Designing a Minibinder for Ribosomal Protein S30

The surface the binder covers on 30S ribosomal protein S30, from a Flavobacteriales bacterium, is mostly loop, with nonpolar side chains set among charged ones. The binder is a helical protein of 87 residues. Every complex here is a computer model, and every outcome is a prediction rather than a measurement.

Target sequence: MKVEIQSIHFSPDGKLVDFVNKKLEKISLIDDGLIKTDVFLKIDKPESPENKIAEIRVHSTKGEYFAKKQCNTFEESIDLSVQALRKQVLRQKGR

Starting binder: MLLEELVEKVIEIMKKNKDKNEIDKKVIKLFKEYKKKGISEEILEEIYYAVMSVLQGSGGSPKIFKEKVEELEKKLKKLVKKVKKLQ

This is the structural model for those sequences.
């Protein structure tokens, strides 16, 4: 599965990139029909404590899956988004 | 100058703290205070993205972090001077 990571107005460090890839690797193991994943990392208002947004769109042979979470850290937002995507992928496979 | 005070406090936070999540929390709290005092959202966004570039760009290296904070300090002092000329 091809993973593309984009960040708005900043560049994610290697540790954050590795975290994203590690979390998405687990989804690719449960479905071999996943083609590409687009990850968008954004910051909301600078004075808001929960201003870290992760939007993740997964393209598969069966359609698209999407999750967006906003938390205190990018890692938490990514983790919750991936959990939501995993549920969507499993639901599609078991039906 | 209110902007100059804000910039000095941002740099102080970054020099006195090593944990990026703690720095982030302190900077956000500081920005909430200075927004109430009249600093525009646009200026706060510019400063915050510069801070995030340092926090994300150091890769956990104390040496690289220190160098980037020094670069940030110069950049933000130029912003202060630019704003003074427009006002």
């Amino acid at each position: 599965m091809k993973v593309e990571i984009q960040s708005i107005h900043f560049s994610p460090d290697g540790k954050l990139v590795d975290f994203v890839n590690k979390k998405l690797e687990k989804i690719s193991l449960i479905d071999d029909g996943l083609i590409k994943t687009d990850v968008f990392l954004k910051i909301d208002k600078p004075e808001s404590p929960e201003n870290k947004i992760a939007e993740i769109r997964v393209h598969s042979t069966k359609g698209e899956y999407f999750a967006k979470k906003q938390c205190n850290t990018f890692e938490e937002s990514i983790d919750l988004s991936v959990q939501a995507l995993r549920k969507q992928v499993l639901r599609q496979k078991g039906r | 100058m209110l902007l100059e005070e804000l910039v000095e406090k941002v740099i102080e936070i970054m020099k006195k703290n090593k944990d990026k999540n703690e720095i982030d929390k302190k900077v956000i709290k500081l920005f909430k205070e200075y927004k109430k005092k009249g600093i525009s959202e646009e200026i706060l966004e510019e400063i915050y993205y510069a801070v995030m570039s340092v926090l994300q760009g150091s890769g956990g290296s104390p040496k690289i972090f220190k160098e980037k904070v020094e670069e940030l300090e110069k950049k933000l002092k130029k912003l202060v001077k630019k704003v003074k000329k427009l006002q």

Each variant makes a substitution in the binder and is compared with the parent sequence, the best design up to that point.

1. Problem: What does L44->T do in the binder's third helix? Solution: Predicted affinity falls, and the parent stays. The leucine only grazes target P46, yet with threonine the model finds no reliable binding position. So light a contact hardly explains this; threonine's poorer fit to helices may contribute.

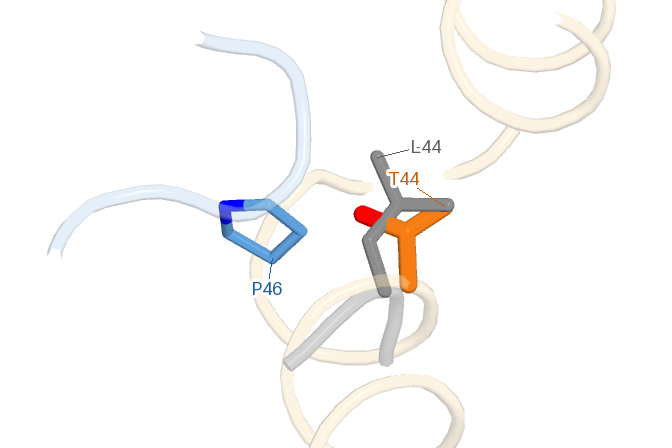
L44->T near target P46, with the old side chain gray, the new one orange and target residues blue. These views use one predicted model apiece and draw its polar contacts as dashes; a bond that most other predictions lack is treated as absent in the text.

2. Problem: How does D24->Y fare in the second helix? Solution: The variant scores far below the parent and is dropped. The aspartate forms a salt bridge with target K52, which a bulky, neutral tyrosine cannot reproduce. That may be why the complex becomes uncertain.

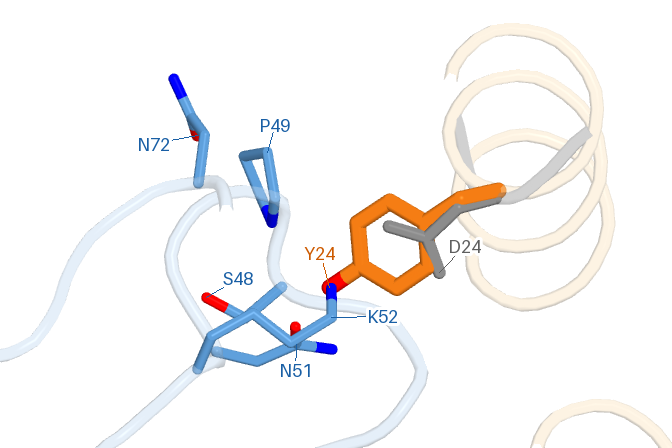
D24->Y overlaid on the parent's pose, near target P49, N51 and K52.

3. Problem: What follows from M52->K in the third helix? Solution: A large predicted loss rules it out. The methionine rests against target I43, while the lysine variant has no dependable placement. A positive charge is probably unwelcome between that nonpolar side chain and the target's own K52.

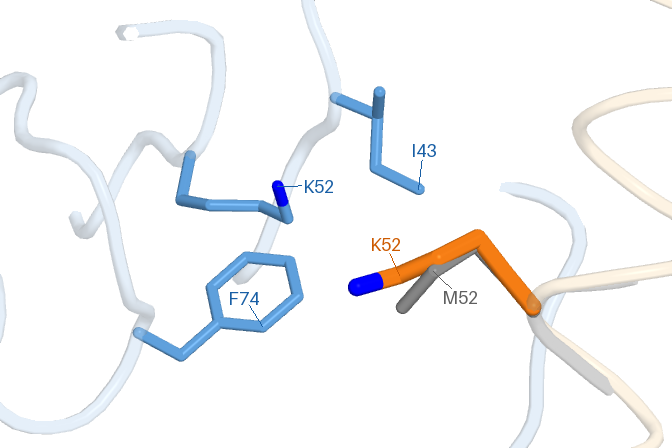
M52->K overlaid on the parent's pose, near target I43, K52 and F74.

4. Problem: One turn along, what does Q56->M do? Solution: The variant is expected to be a stronger binder and becomes the parent. Glutamine touches target F10 and makes a backbone hydrogen bond with target D13. Methionine gives up that bond but reaches target F10, L16 and F74, a hydrophobic cluster that likely suits its flexible, nonpolar chain.

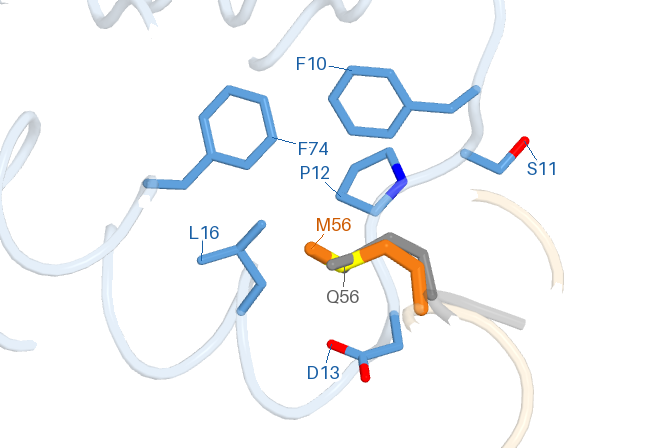
Q56->M near target F10, D13, L16 and F74.

5. Problem: What happens with Y48->N in the third helix? Solution: Predicted affinity falls steeply, so tyrosine stays. It lies against target I43, P46 and N51 and hydrogen-bonds to target N51 and K52. Asparagine, with which no convincing complex emerges, is presumably too short to do both jobs.

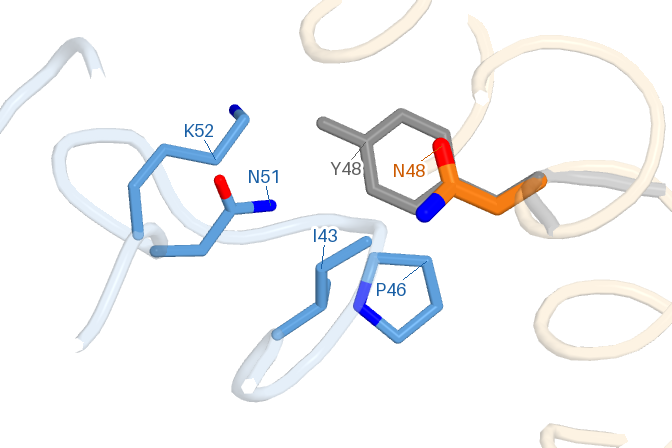
Y48->N overlaid on the parent's pose, near target I43, P46, N51 and K52.

6. Problem: What comes of reversing a charge with E41->R, early in the third helix? Solution: This is a predicted gain, and it is carried forward. The glutamate touches target P46 but sits near the like charge of target E47. Arginine forms a salt bridge with E47, which apparently outweighs lying against the positive target K45. Binder K35 loses its own bridge to E47, while binder G59 gains a backbone hydrogen bond to target D13.

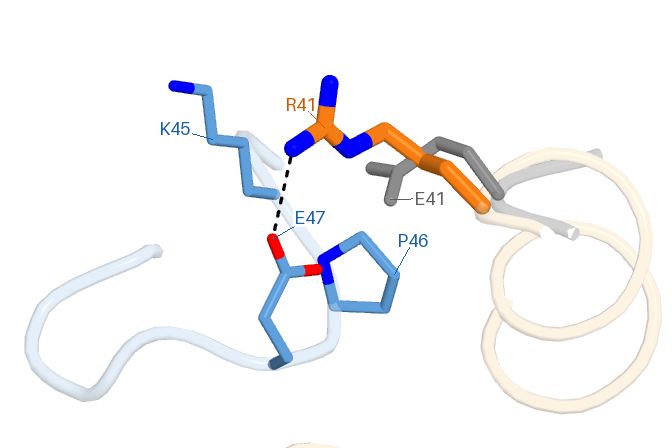
E41->R near target K45, P46 and E47.

7. Problem: How does K32->Y compare, in the second helix? Solution: It scores level with the parent, which is retained. Both side chains merely brush target E47, suggesting a peripheral position. Binder G59's hydrogen bond and binder Y48's packing against target N51 disappear at no evident cost.

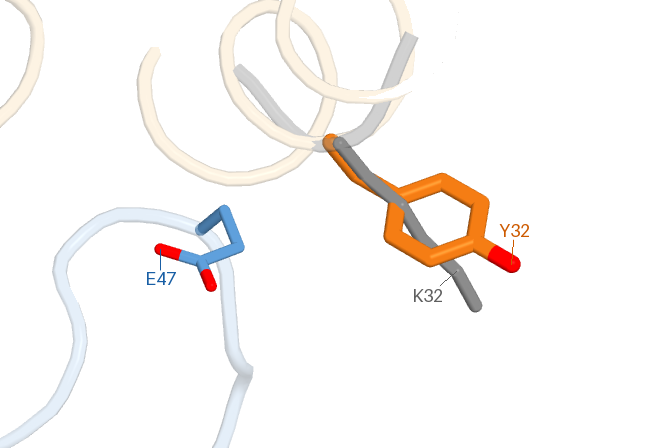
K32->Y near target E47.

8. Problem: What is the effect of E45->Y in the third helix? Solution: Predicted affinity rises, giving a new parent. Glutamate touches target P46, whereas tyrosine covers both D44 and P46. Laying a ring on this loop and removing a negative charge near an aspartate may both help, even though binder Y48 loses its hold on target N51.

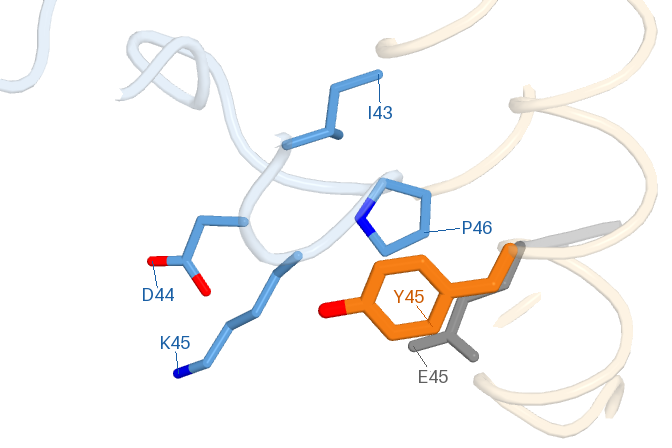
E45->Y near target D44, K45 and P46.

9. Problem: What does I28->V do in the second helix? Solution: Predicted affinity holds steady, and isoleucine stays. It spans target E47, S48 and P49. Valine misses P49 but keeps the others, and binder K32 settles against E47, so the shorter chain seems sufficient.

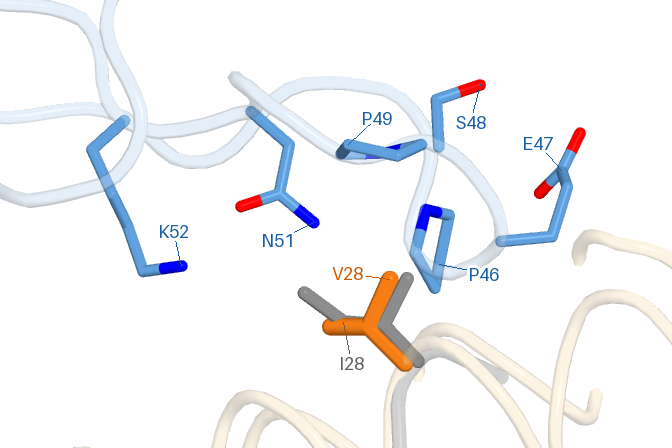
I28->V near target E47, S48 and P49.

10. Problem: How does Y49->N fare in the third helix? Solution: The variant is expected to be a weaker binder and is set aside. Tyrosine leans on target H9 and I43, while asparagine only skims target H9 and F10. Binder M52 also loses I43. New contacts from binder Y45 to target H9 and the D44 backbone apparently cannot replace the ring.

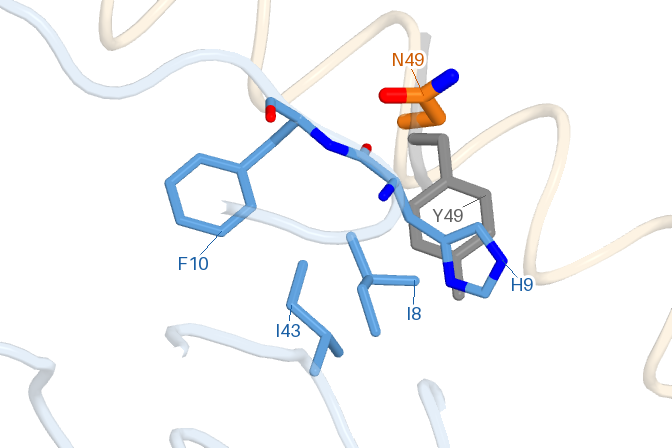
Y49->N near target H9, F10 and I43.

11. Problem: What about S40->P, in the loop before the third helix? Solution: It scores below the parent and is discarded. Neither residue keeps in touch with the target, but binder F31 loses target P46 and E47, and binder K35 loses E47. A rigid proline may shift the second helix, a cost that new hydrogen bonds to target N51 and D13 seem not to offset.

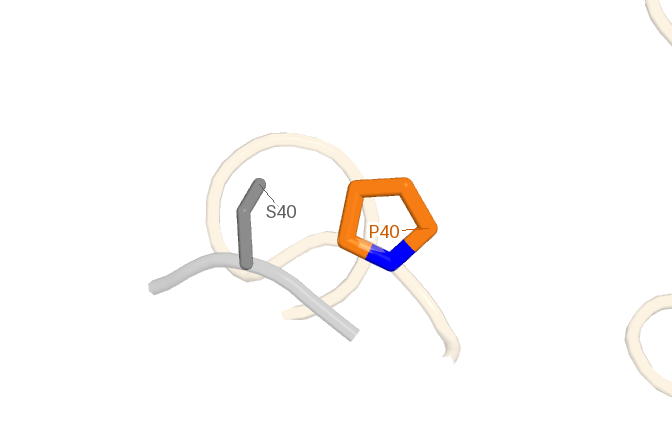
S40->P, with no target residue close enough to be drawn.

12. Problem: What does M52->Y do in the third helix? Solution: No change in affinity is predicted, so methionine remains. Tyrosine keeps the contact with target I43 and adds target F10, K52 and F74, but binder M56 loses F74. The ring may partly be taking over a neighbor's work. Given the lysine variant, this site seems to accept bulk more readily than positive charge.

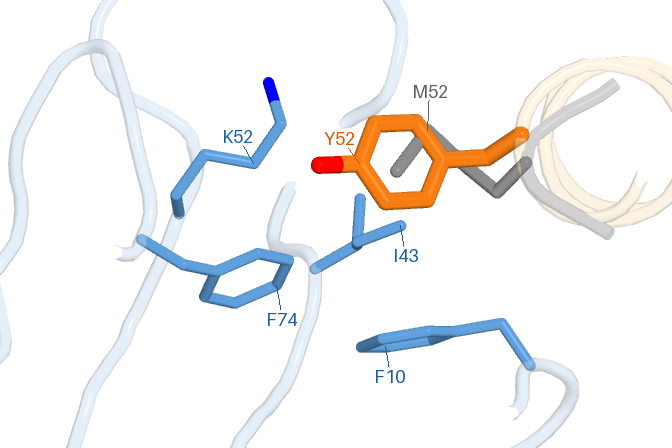
M52->Y near target F10, I43, K52 and F74.

13. Problem: What follows from S53->N, next door? Solution: The variant scores above the parent and replaces it. Serine scarcely reaches target H9 and F10. Asparagine hydrogen-bonds to the backbone of target H9 and S11 and nestles against F10, which binder Y49 now meets too. Its amide seems well matched to the loop's exposed backbone.

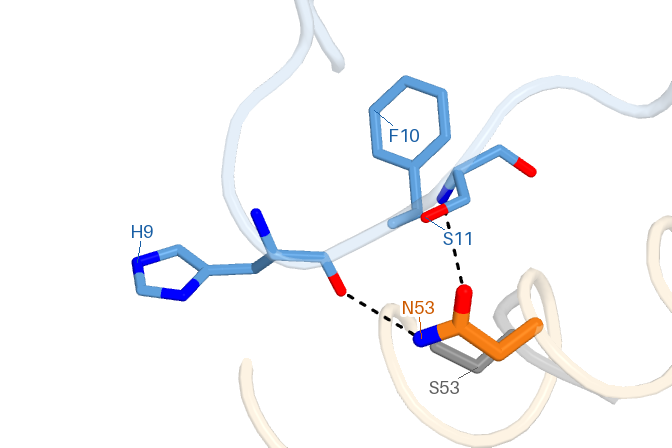
S53->N near target H9, F10 and S11.

14. Problem: How does I28->V behave in this new parent? Solution: Predicted affinity is essentially unchanged, and isoleucine is kept. This time valine preserves the contacts with target E47, S48 and P49, so the extra carbon appears dispensable.

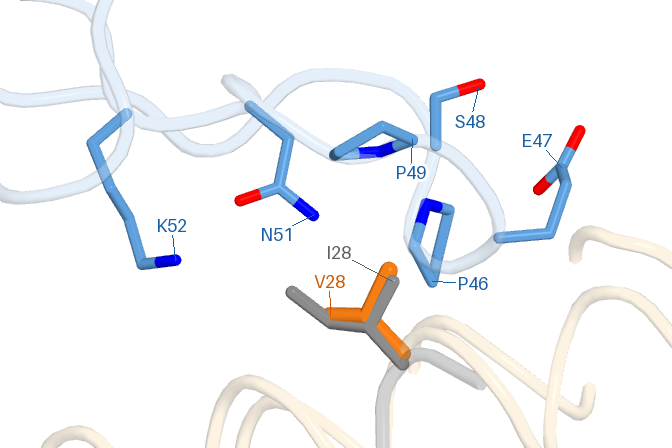
I28->V near target E47, S48 and P49.

15. Problem: What does K32->R do in the second helix? Solution: The variant ties with the parent and is not adopted. Lysine hardly meets target E47, while arginine hydrogen-bonds to its backbone. A bond at the interface's edge may be worth little more than the bonds to water it replaces.

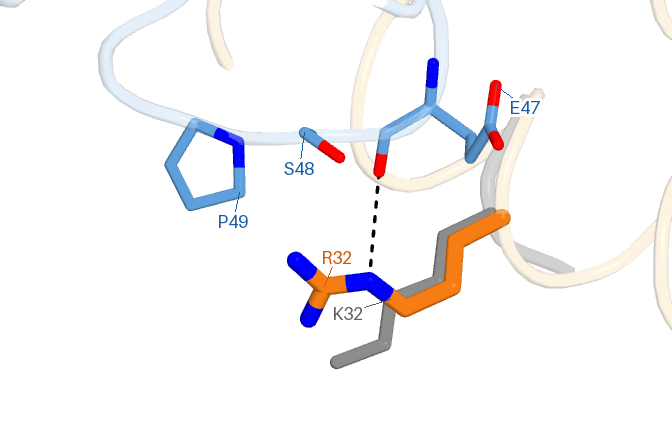
K32->R near target E47, S48 and P49.

16. Problem: What happens with L44->F in the third helix? Solution: The predicted loss is large, and leucine stays. It now sits against target P46, whereas phenylalanine makes no lasting target contact. Binder I28, F31 and K35 lose their packing against target E47, although K35 regains its salt bridge. Since threonine also scores lower, leucine's particular shape may help seat the helices against this loop.

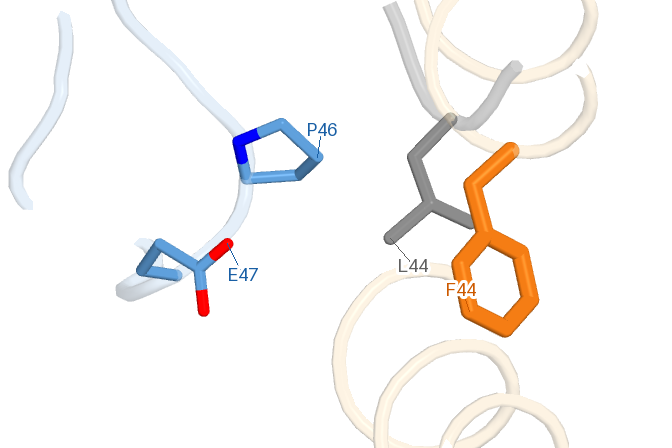
L44->F near target P46 and E47.

17. Problem: How does Y49->Q compare, in the same helix? Solution: This variant is expected to be a much weaker binder and is dropped. Of tyrosine's partners, target H9, F10 and I43, glutamine keeps only H9. Binder N53 also loses F10 and its hydrogen bond to H9. As with asparagine, an amide seems a poor replacement for a ring that may also support its neighbors.

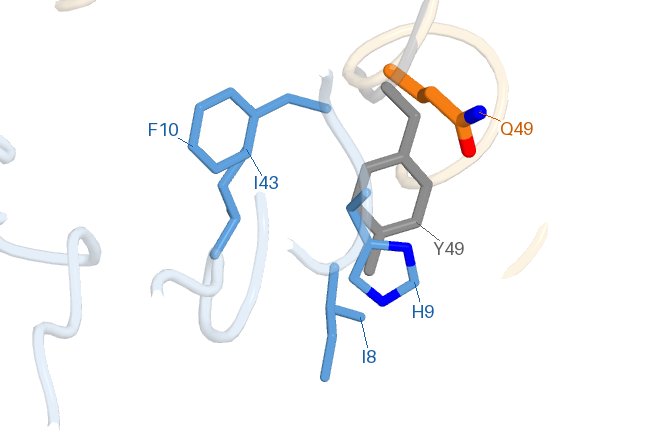
Y49->Q near target H9, F10 and I43.

18. Problem: What is the effect of K35->R in the second helix? Solution: It scores about the same, leaving the parent in place. Both long, positive side chains lie along target E47, and they appear interchangeable here.

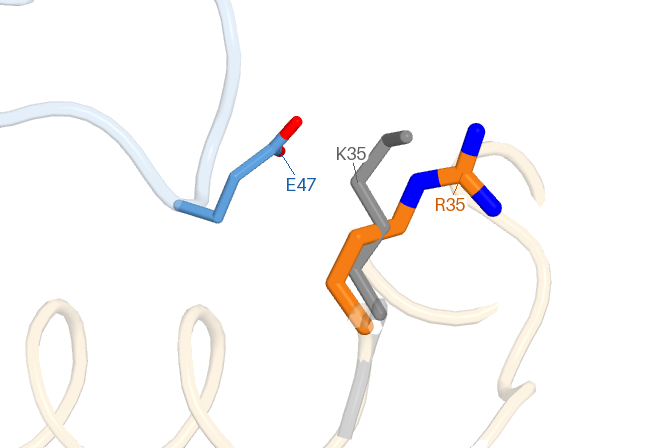
K35->R near target E47.

19. Problem: What does M56->K do in the third helix? Solution: Predicted affinity falls, so methionine is retained. It contacts target F10, P12, D13, L16 and F74. Lysine keeps F10, makes a backbone hydrogen bond with D13 and forms a salt bridge with target E75, but binder K20 loses its own bridge to E75. Hydrophobic contact is thus apparently traded for little net electrostatic benefit.

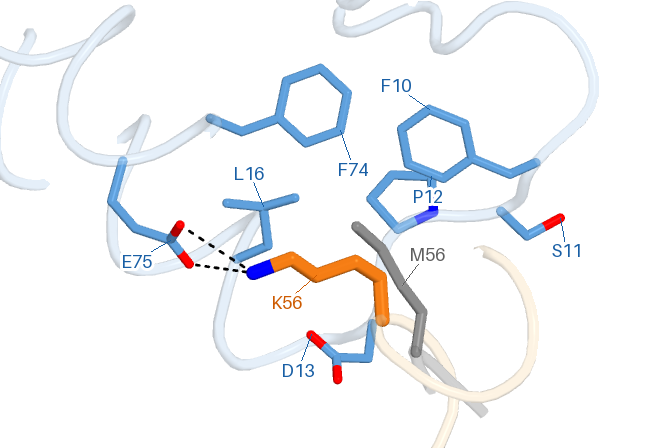
M56->K near target F10, L16, F74 and E75.

The best design carries E41->R, E45->Y, S53->N and Q56->M. It scores far above the starting binder, and its interface is modelled with confidence.

Final binder: MLLEELVEKVIEIMKKNKDKNEIDKKVIKLFKEYKKKGISREILYEIYYAVMNVLMGSGGSPKIFKEKVEELEKKLKKLVKKVKKLQ

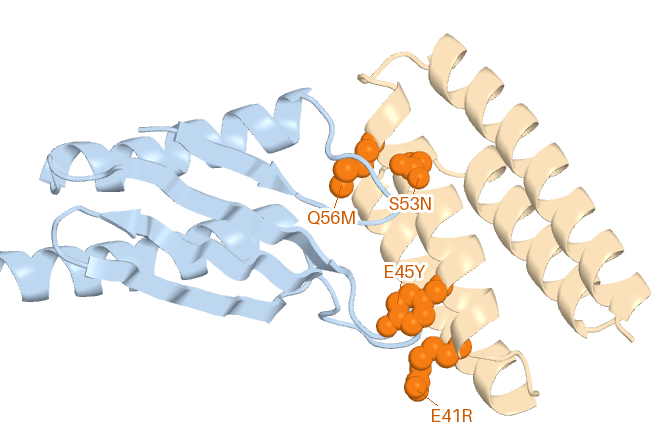
The final complex, with the target pale blue, the binder pale orange and the substituted side chains as orange spheres.

What does this target want from a binder? The predictions favor an interface carried mainly by the third helix. Binder Y45, Y48 and Y49 lay aromatic rings over target P46, I43, H9 and F10. Position 56 favors nonpolar methionine against target F10, L16 and F74, position 52 takes methionine or tyrosine beside target I43, and position 44 prefers leucine. Polar groups do best with a definite partner: binder D24 with target K52, binder R41 with target E47, and binder N53 with the target backbone at H9 and S11. Binder positions 28, 32 and 35 tolerate the substitutions tried.

The predictions argue against replacing binder D24 with tyrosine, exchanging binder Y48 or Y49 for an amide, and placing lysine at 52 or 56. They also disfavor threonine or phenylalanine at 44 and proline at 40, where a substitution can disturb contacts made by other binder residues.